# Nanobody mutations at the surface of a PA2169 family helix bundle

Target, a PA2169 family four-helix-bundle protein from Methylococcaceae: MTNEETISVLNDLIEVSKDGEREFHDCAEEVTDPELLNFFTKTSQRCAEGAAMLQEQVRRLGGEPETEGSFSGAAHRMWVNLKSAVTGADKTSILKECERGEQHAVEAYEKALQEDLPPDVREMVEMQHNGVIANMERVHTLLQGQMQQ

Starting binder, a 126-residue nanobody (VHH): QVQLVETGGGLVQPGGSLRLSCTASGFFFMLYAMNWVRQAPGKGLEWLSGITGIAGITYYADSVKGRFTISRDNAKNTLYLQMNSLQPDDTAVYFCAKSRPGARPGLDGLSGIDYWGQGTQVTVSS

Structure prediction before any mutation:
């Protein structure tokens, strides 16, 4: 892959990560449940750290990293649904919307990893993908706990 | 614990079709790529096809491309393999297999697999 092609893939992941950073931070400011507060705060921080690592790689490849999230309608709709569920303060609904929202992040990493990325870039993207997978597994566990109540 | 259970094997005439199913449990199915692998009598393992979890991107070995179709239903935790135009050299035990996180089915093939089903026998003969 060319540097330009690699930069494009990394910038797509940066956009997803910056969206998650902002949106989970906003949710953390509104939620009162301690378990959800901890989840949103840690997830926002992971997104910010992941974006920073991806941005550094874009700079090393000679590119201009994305610094803001996406304006796209599909990503926007998923975050509106999550924020609405947070406002409604129903923990099961909030967790279901988290699961749907995080599916977008997982999908983005799945697509990125099918590209023939440079080995060092691929290793970092794989590490971040494993982190998103772990986060999705945690959401699933929390949701299962709620449905048993 | 991960469980993969294959069904739909059996005896079929040359030129026939079969649909294999694999029911998954013990893991978050939609997060992982899934694979079909076969082992013909006296042969090694041959990776046939893979499909990514959410994006649903499919890959095929040249030996089955155009004849076999992989698909998944994440709501039912089920993986499928539609096999058409079967020939006697398609006779094998067919395995459902789960990829490790981040594996690339089209590039990693067998090396990306962390869990296997028990297999189902497919026999193509007149």
């Amino acid at each position: 892959m060319t540097n330009e092609e690699t930069i494009s893939v990394l910038n797509d992941l940066i956009e997803v990560s910056k969206d998650g950073e902002r949106e989970f931070h906003d949710c953390a400011e509104e939620v009162t449940d301690p378990e959800l507060l901890n989840f949103f705060t840690k997830t926002s921080q992971r997104c910010a750290e992941g974006a920073a690592m991806l941005q550094e790689q874009v700079r090393r490849l000679g590119g201009e990293p994305e610094t803001e999230g996406s304006f796209s309608g599909a990503a926007h709709r998923m975050w509106v649904n999550l924020k609405s569920a947070v406002t409604g303060a129903d923990k099961t609904s909030i967790l279901k919307e988290c699961e749907r929202g995080e599916q977008h992040a997982v999908e983005a990493y799945e697509k990125a990893l099918q590209e023939d990325l440079p080995p060092d870039v691929r290793e970092m993207v794989e590490m971040q993908h494993n982190g998103v997978i772990a986060n999705m597994e945690r959401v699933h566990t929390l949701l299962q706990g709620q449905m048993q109540q | 614990q991960v469980q993969l259970v294959e069904t739909g094997g059996g005896l079929v005439q040359p030129g026939g079709s079969l649909r294999l199913s694999c029911t998954a449990s013990g893991f978050f199915f939609m997060l992982y790529a899934m694979n079909w692998v076969r082992q013909a009598p006296g042969k090694g393992l041959e990776w046939l096809s893979g499909i990514t979890g959410i994006a649903g991107i499919t890959y095929y070995a040249d030996s089955v491309k155009g004849r076999f179709t992989i698909s998944r239903d994440n709501a039912k935790n089920t993986l499928y393999l539609q096999m058409n135009s079967l020939q006697p050299d398609d006779t094998a035990v067919y395995f459902c297999a789960k990829s490790r996180p981040g594996a690339r089915p089209g590039l990693d093939g067998l090396s990306g697999i962390d869990y296997w089903g028990q297999g189902t026998q497919v026999t193509v003969s007149s």

The site ran from target E99 to H140 and was mostly helical. It mixed glutamates such as E107, E110 and E137 with the nonpolar side chains of V106, L113, I133 and M136, and all three of the nanobody's CDR loops reached it. Residues are numbered sequentially along each chain, without an antibody numbering scheme.

All structures and outcomes here were computed rather than measured, and real binding may differ. Each candidate was built on the working design, the best one up to that point, and compared with it.

## CDR2 and CDR3 around target E110 and R122

T52Y put a large aromatic side chain into CDR2, where threonine had only grazed target E110 and Q114. The candidate was predicted to bind less tightly than the starting design and was dropped. The tyrosine packed against E110, and covering a carboxylate with a ring may have cost more in lost hydration than the contact returned.

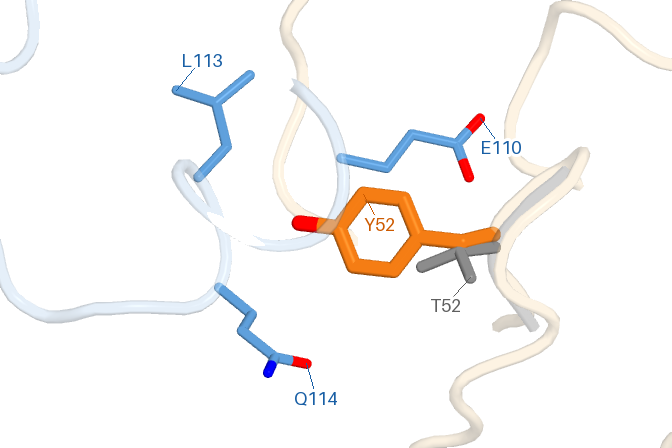
T52Y near target E110, L113 and Q114, with the old side chain in gray, the new one in orange and target residues in blue. The close-ups each come from a single predicted structure, whose polar contacts are dashed; the text follows the consensus of the predictions, so the two can differ.

R104G removed a CDR3 side chain that lay against target L113 and R122, its positive charge close to that of R122. The prediction was a loss in affinity relative to the working design. Glycine made only faint contact with target Q114 and R122. Elsewhere, binder D108 gained a salt bridge to R122 and binder F28 lost target E99. The arginine's packing was probably worth more than the repulsion cost, although glycine may also have loosened the loop.

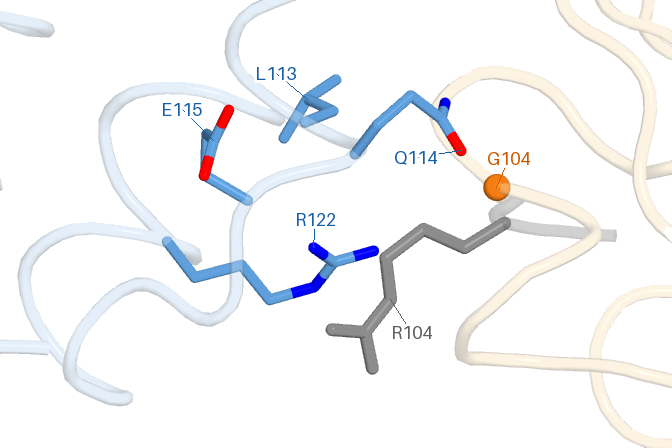
R104G with target L113, Q114, E115 and R122.

G53D added an acidic side chain to CDR2, where glycine had scarcely met target E110. In computed binding, it fell far short of the working design. No reliable pose emerged, so its contacts could not be read. Crowding and repulsion from E110 were both plausible causes.

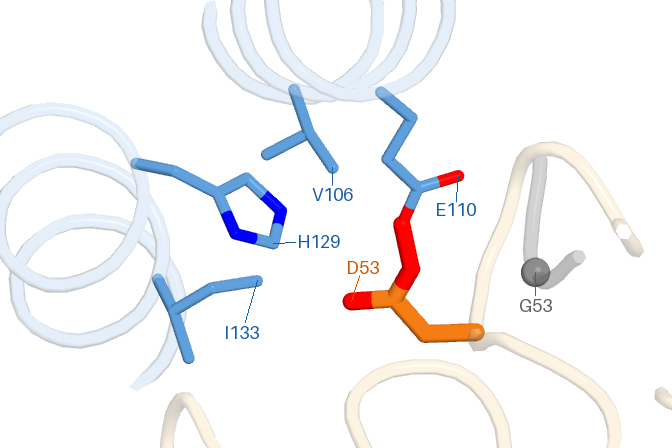
G53D with target V106, E110, H129 and I133.

## CDR1 and CDR2 near target Q103

I54K replaced a CDR2 isoleucine that rested on target Q103, V106 and E107 and hydrogen-bonded to E110 through its backbone. Binding was expected to diminish. Lysine kept the backbone bond and the E107 contact and formed a hydrogen bond to Q103, but it lost V106. Despite the acidic surroundings, nonpolar packing seemed to matter more here than a complementary charge.

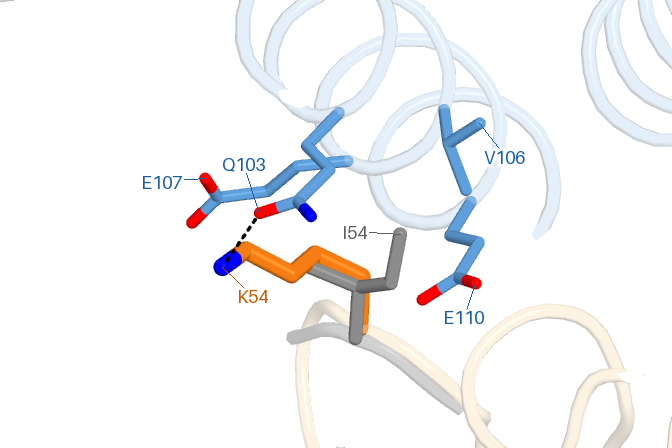
I54K with target Q103, V106, E107 and E110.

M30F exchanged a flexible CDR1 methionine, which leaned on target Q103, for a rigid ring. The mutation weakened the binder's modelled hold on the target. Phenylalanine reached Q103, M136 and H140, while neighbouring binder F28 lost target E99 and M136 and picked up Q144. Binder R104 also traded its packing on target R122 for a hydrogen bond to the backbone of L113. The new ring may have competed with F28 for the same surface.

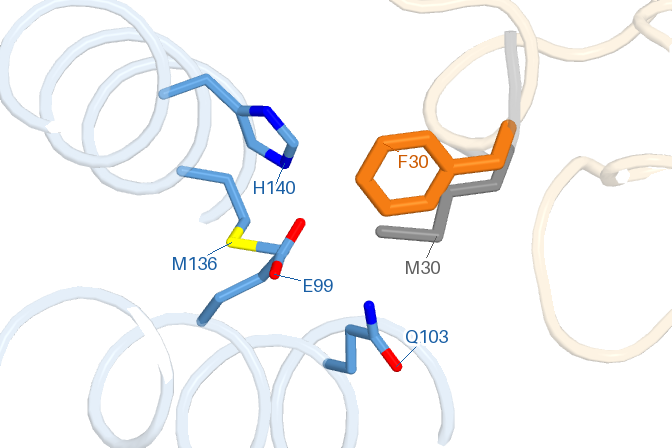
M30F with target E99, Q103, M136 and H140.

## The CDR2 edge at target Q114

Y59R changed a CDR2 tyrosine that hydrogen-bonded to target Q114. The candidate was predicted to bind more tightly than the working design and took its place. Arginine only brushed Q114 in this model, while binder T52 now packed against it. Removing the ring may have let that part of the loop settle closer to the helix.

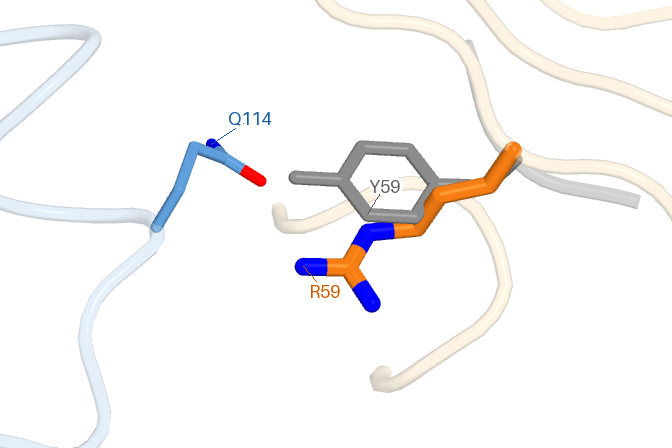
Y59R with target Q114.

R59I replaced that arginine, with its light touch on target Q114, by an uncharged, branched side chain. Computed affinity was about level with the working design, and R59 stayed. Isoleucine made similarly little contact with Q114. This suggested that the earlier gain owed more to losing tyrosine than to adding a positive charge.

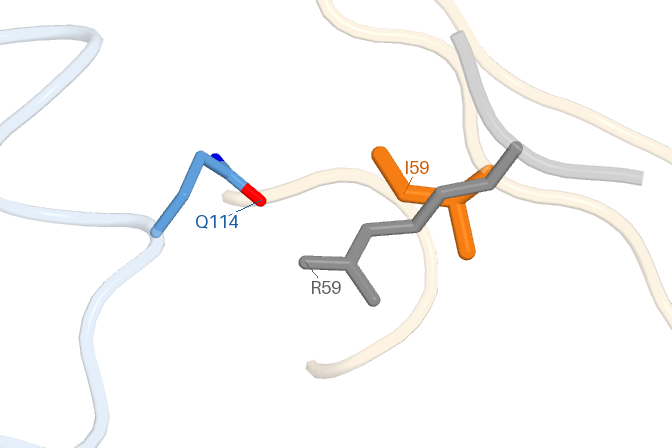
R59I with target Q114.

## Along the helix from target Q103 to K111

A55Y enlarged a CDR2 alanine that sat against target K111 and made a backbone hydrogen bond to E110. Its predicted binding stood far below that of the working design. The complex could not be placed with confidence, leaving no contacts to interpret. One possibility was that the loop lay too close to the helix to admit a ring.

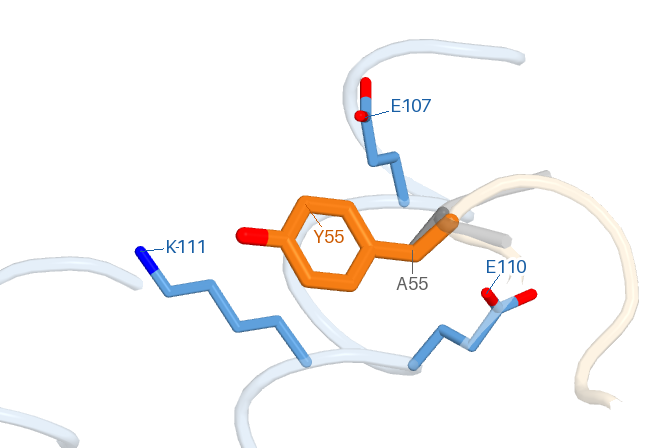
A55Y with target E107, E110 and K111.

I54Q put a polar amide in place of the CDR2 isoleucine that covered target Q103, V106 and E107. The model pointed to reduced binding. Glutamine retained V106, E107 and the backbone bond to E110 but no longer packed against Q103. Lysine and glutamine had each given up part of the patch, so the branched, nonpolar shape of isoleucine probably fitted it better.

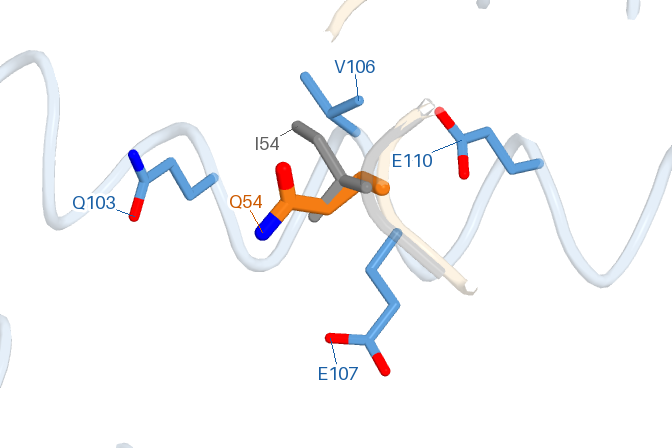
I54Q with target Q103, V106, E107 and E110.

M30E introduced a negative charge where the CDR1 methionine touched target Q103. This left the modelled hold about the same, and methionine was kept. Glutamate hydrogen-bonded to Q103, while binder T52 lost its packing against target Q114. The position appeared to accept a flexible chain, polar or not, more readily than a ring.

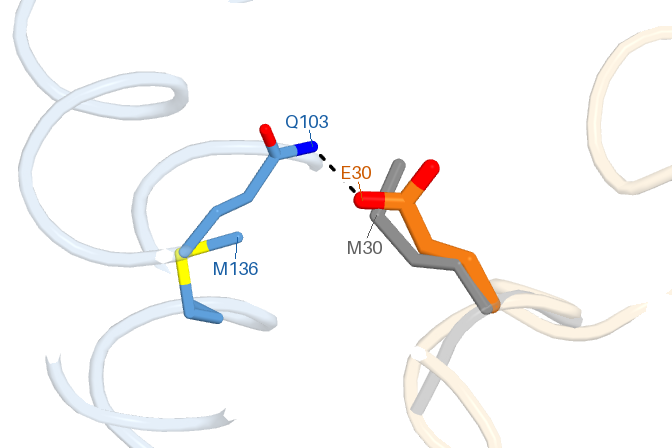
M30E with target Q103 and M136.

G53A added just a methyl group to the CDR2 glycine that skimmed target E110. The candidate was expected to bind less tightly than the working design. The A53 backbone and binder T52 both gained hydrogen bonds to E110. However, binder L31, T52 and I54 lost their packing against target V106, Q114 and Q103, respectively. Even a small side chain seemed to disturb how the loops sat on the helix.

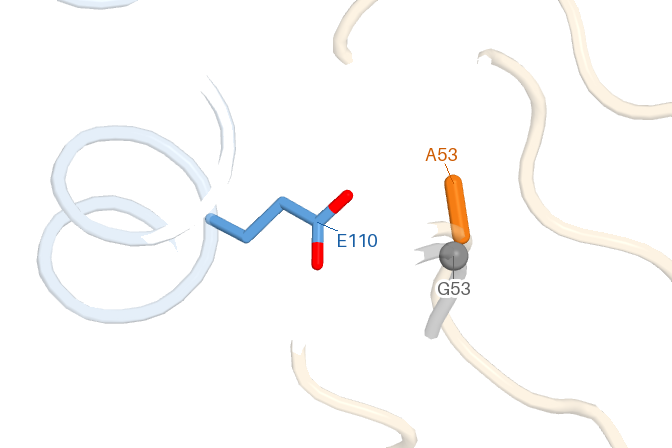
G53A with target E110.

## Along the helix from target E126 to H140

F28Q removed a CDR1 ring that lay across target E99, M136, E137 and H140. Predicted affinity fell relative to the working design. Glutamine kept H140 and hydrogen-bonded to the M136 backbone, but the remaining packing disappeared, and binder L31 lost target E137. Binder G53 gained a backbone bond to target E110, and binder D108 came near the like charge of target E126. A slim amide probably could not replace the broad surface of the ring.

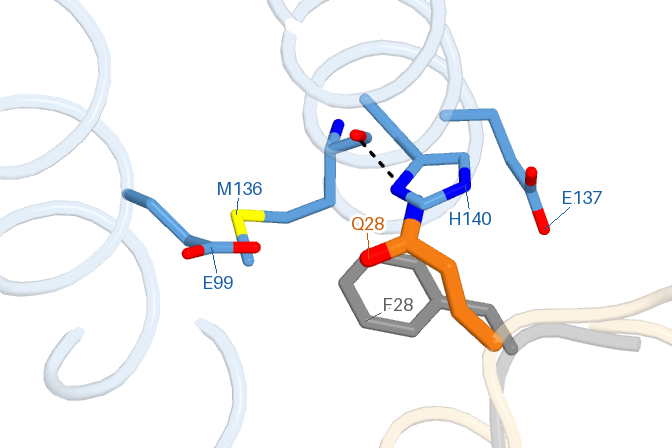
F28Q with target E99, M136, E137 and H140.

G102S gave a small hydroxyl side chain to a CDR3 position that had only marginal contact with target L113 and H129. In computed binding it outperformed the working design, and it was carried forward alongside Y59R. Serine packed against target E126 and hydrogen-bonded to H129 and N130. It probably occupied unused space beside polar partners, and no contacts were lost elsewhere.

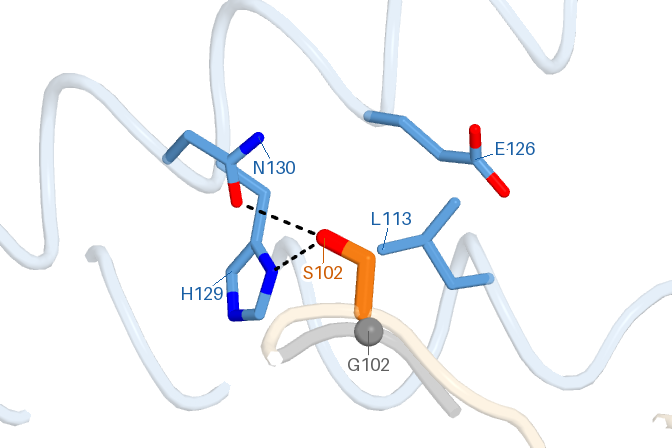
G102S with target L113, E126, H129 and N130.

## The CDR2 turn over target E110

A55Y was made again, now on the working design containing S102, where alanine still touched target K111 and bonded to E110 through its backbone. Binding was expected to be greatly diminished. Tyrosine kept the backbone bond and packed against E107, E110 and K111, but binder I57 lost target K111 and binder R104 lost target L113. The large penalty on both backgrounds suggested that a ring here fitted only at the expense of the wider interface.

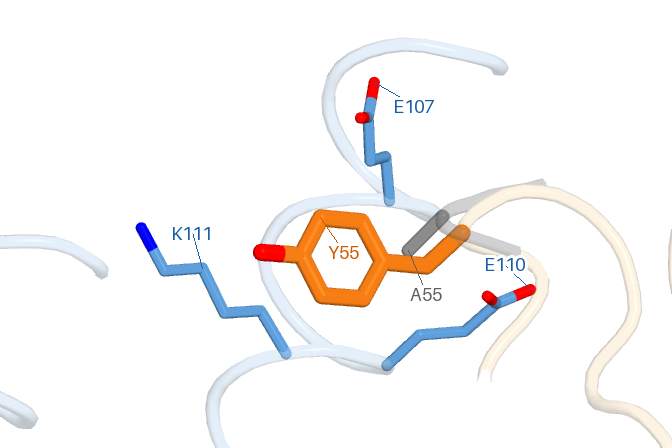
A55Y with target E107, E110 and K111.

G53H placed an imidazole ring at the CDR2 glycine that lay just within reach of target E110. The mutation made the modelled hold much weaker. Histidine packed against E110, bonded to it through both backbone and side chain, and hydrogen-bonded to target H129. Binder L31 and T52 gained packing against target I133 and E110, respectively, while binder I57 lost target K111. These contacts did not explain the result. Since aspartate, alanine and histidine all fared worse, the turn may have needed the small size or backbone freedom of glycine.

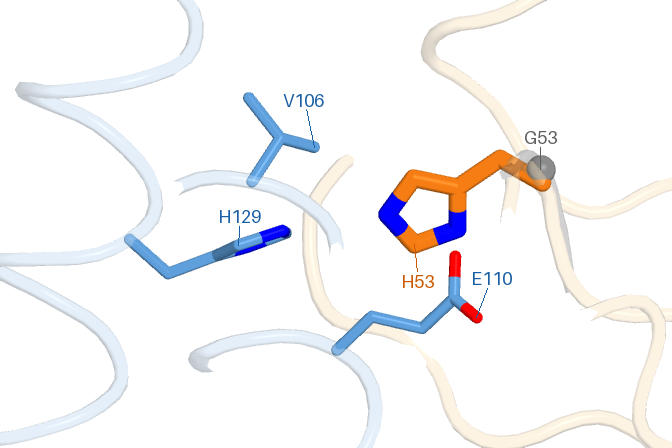
G53H with target V106, E110 and H129.

## The whole interface

The best design overall was Y59R/G102S, predicted to bind far better than the start: QVQLVETGGGLVQPGGSLRLSCTASGFFFMLYAMNWVRQAPGKGLEWLSGITGIAGITRYADSVKGRFTISRDNAKNTLYLQMNSLQPDDTAVYFCAKSRPSARPGLDGLSGIDYWGQGTQVTVSS

Its interface was modelled with confidence. In this complex, binder R59 hydrogen-bonded to target Q114, binder I57 packed against target K111 and Q114, and binder D108 formed a salt bridge with target R122.

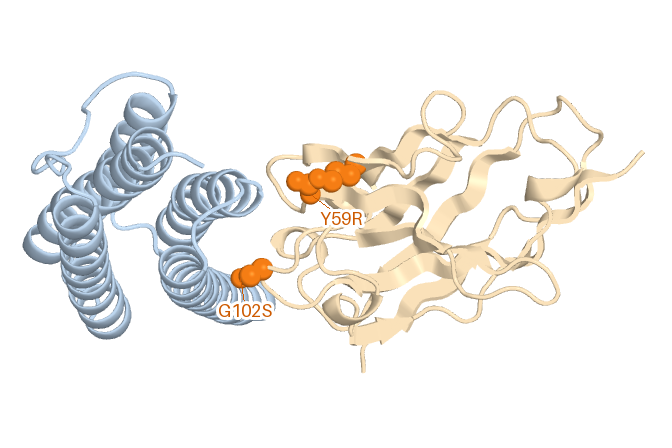
The final complex, with the target in pale blue, the binder in pale orange and the Y59R/G102S side chains as orange spheres.

In CDR1, the predictions favored an aromatic F28 over target M136 and H140, accompanied by the unvaried L31 and Y32 at target E137. Binder position 30 accepted either methionine or glutamate beside target Q103. In CDR2, they favored a compact turn over target E110, with glycine at 53, a branched nonpolar I54 on target Q103, V106 and E107, and a small A55 against target K111. Arginine or isoleucine served better than tyrosine at binder position 59. In CDR3, they favored a small hydrogen-bonding S102 facing target H129 and N130, and the long R104 side chain against target L113 and R122.

The predictions argued against rings at binder positions 30, 52 and 55, every side chain tried at 53, polar replacements for F28 or I54, and cutting R104 back to glycine. New contacts alone were a poor guide, since several candidates gained them while losing existing packing and predicted affinity.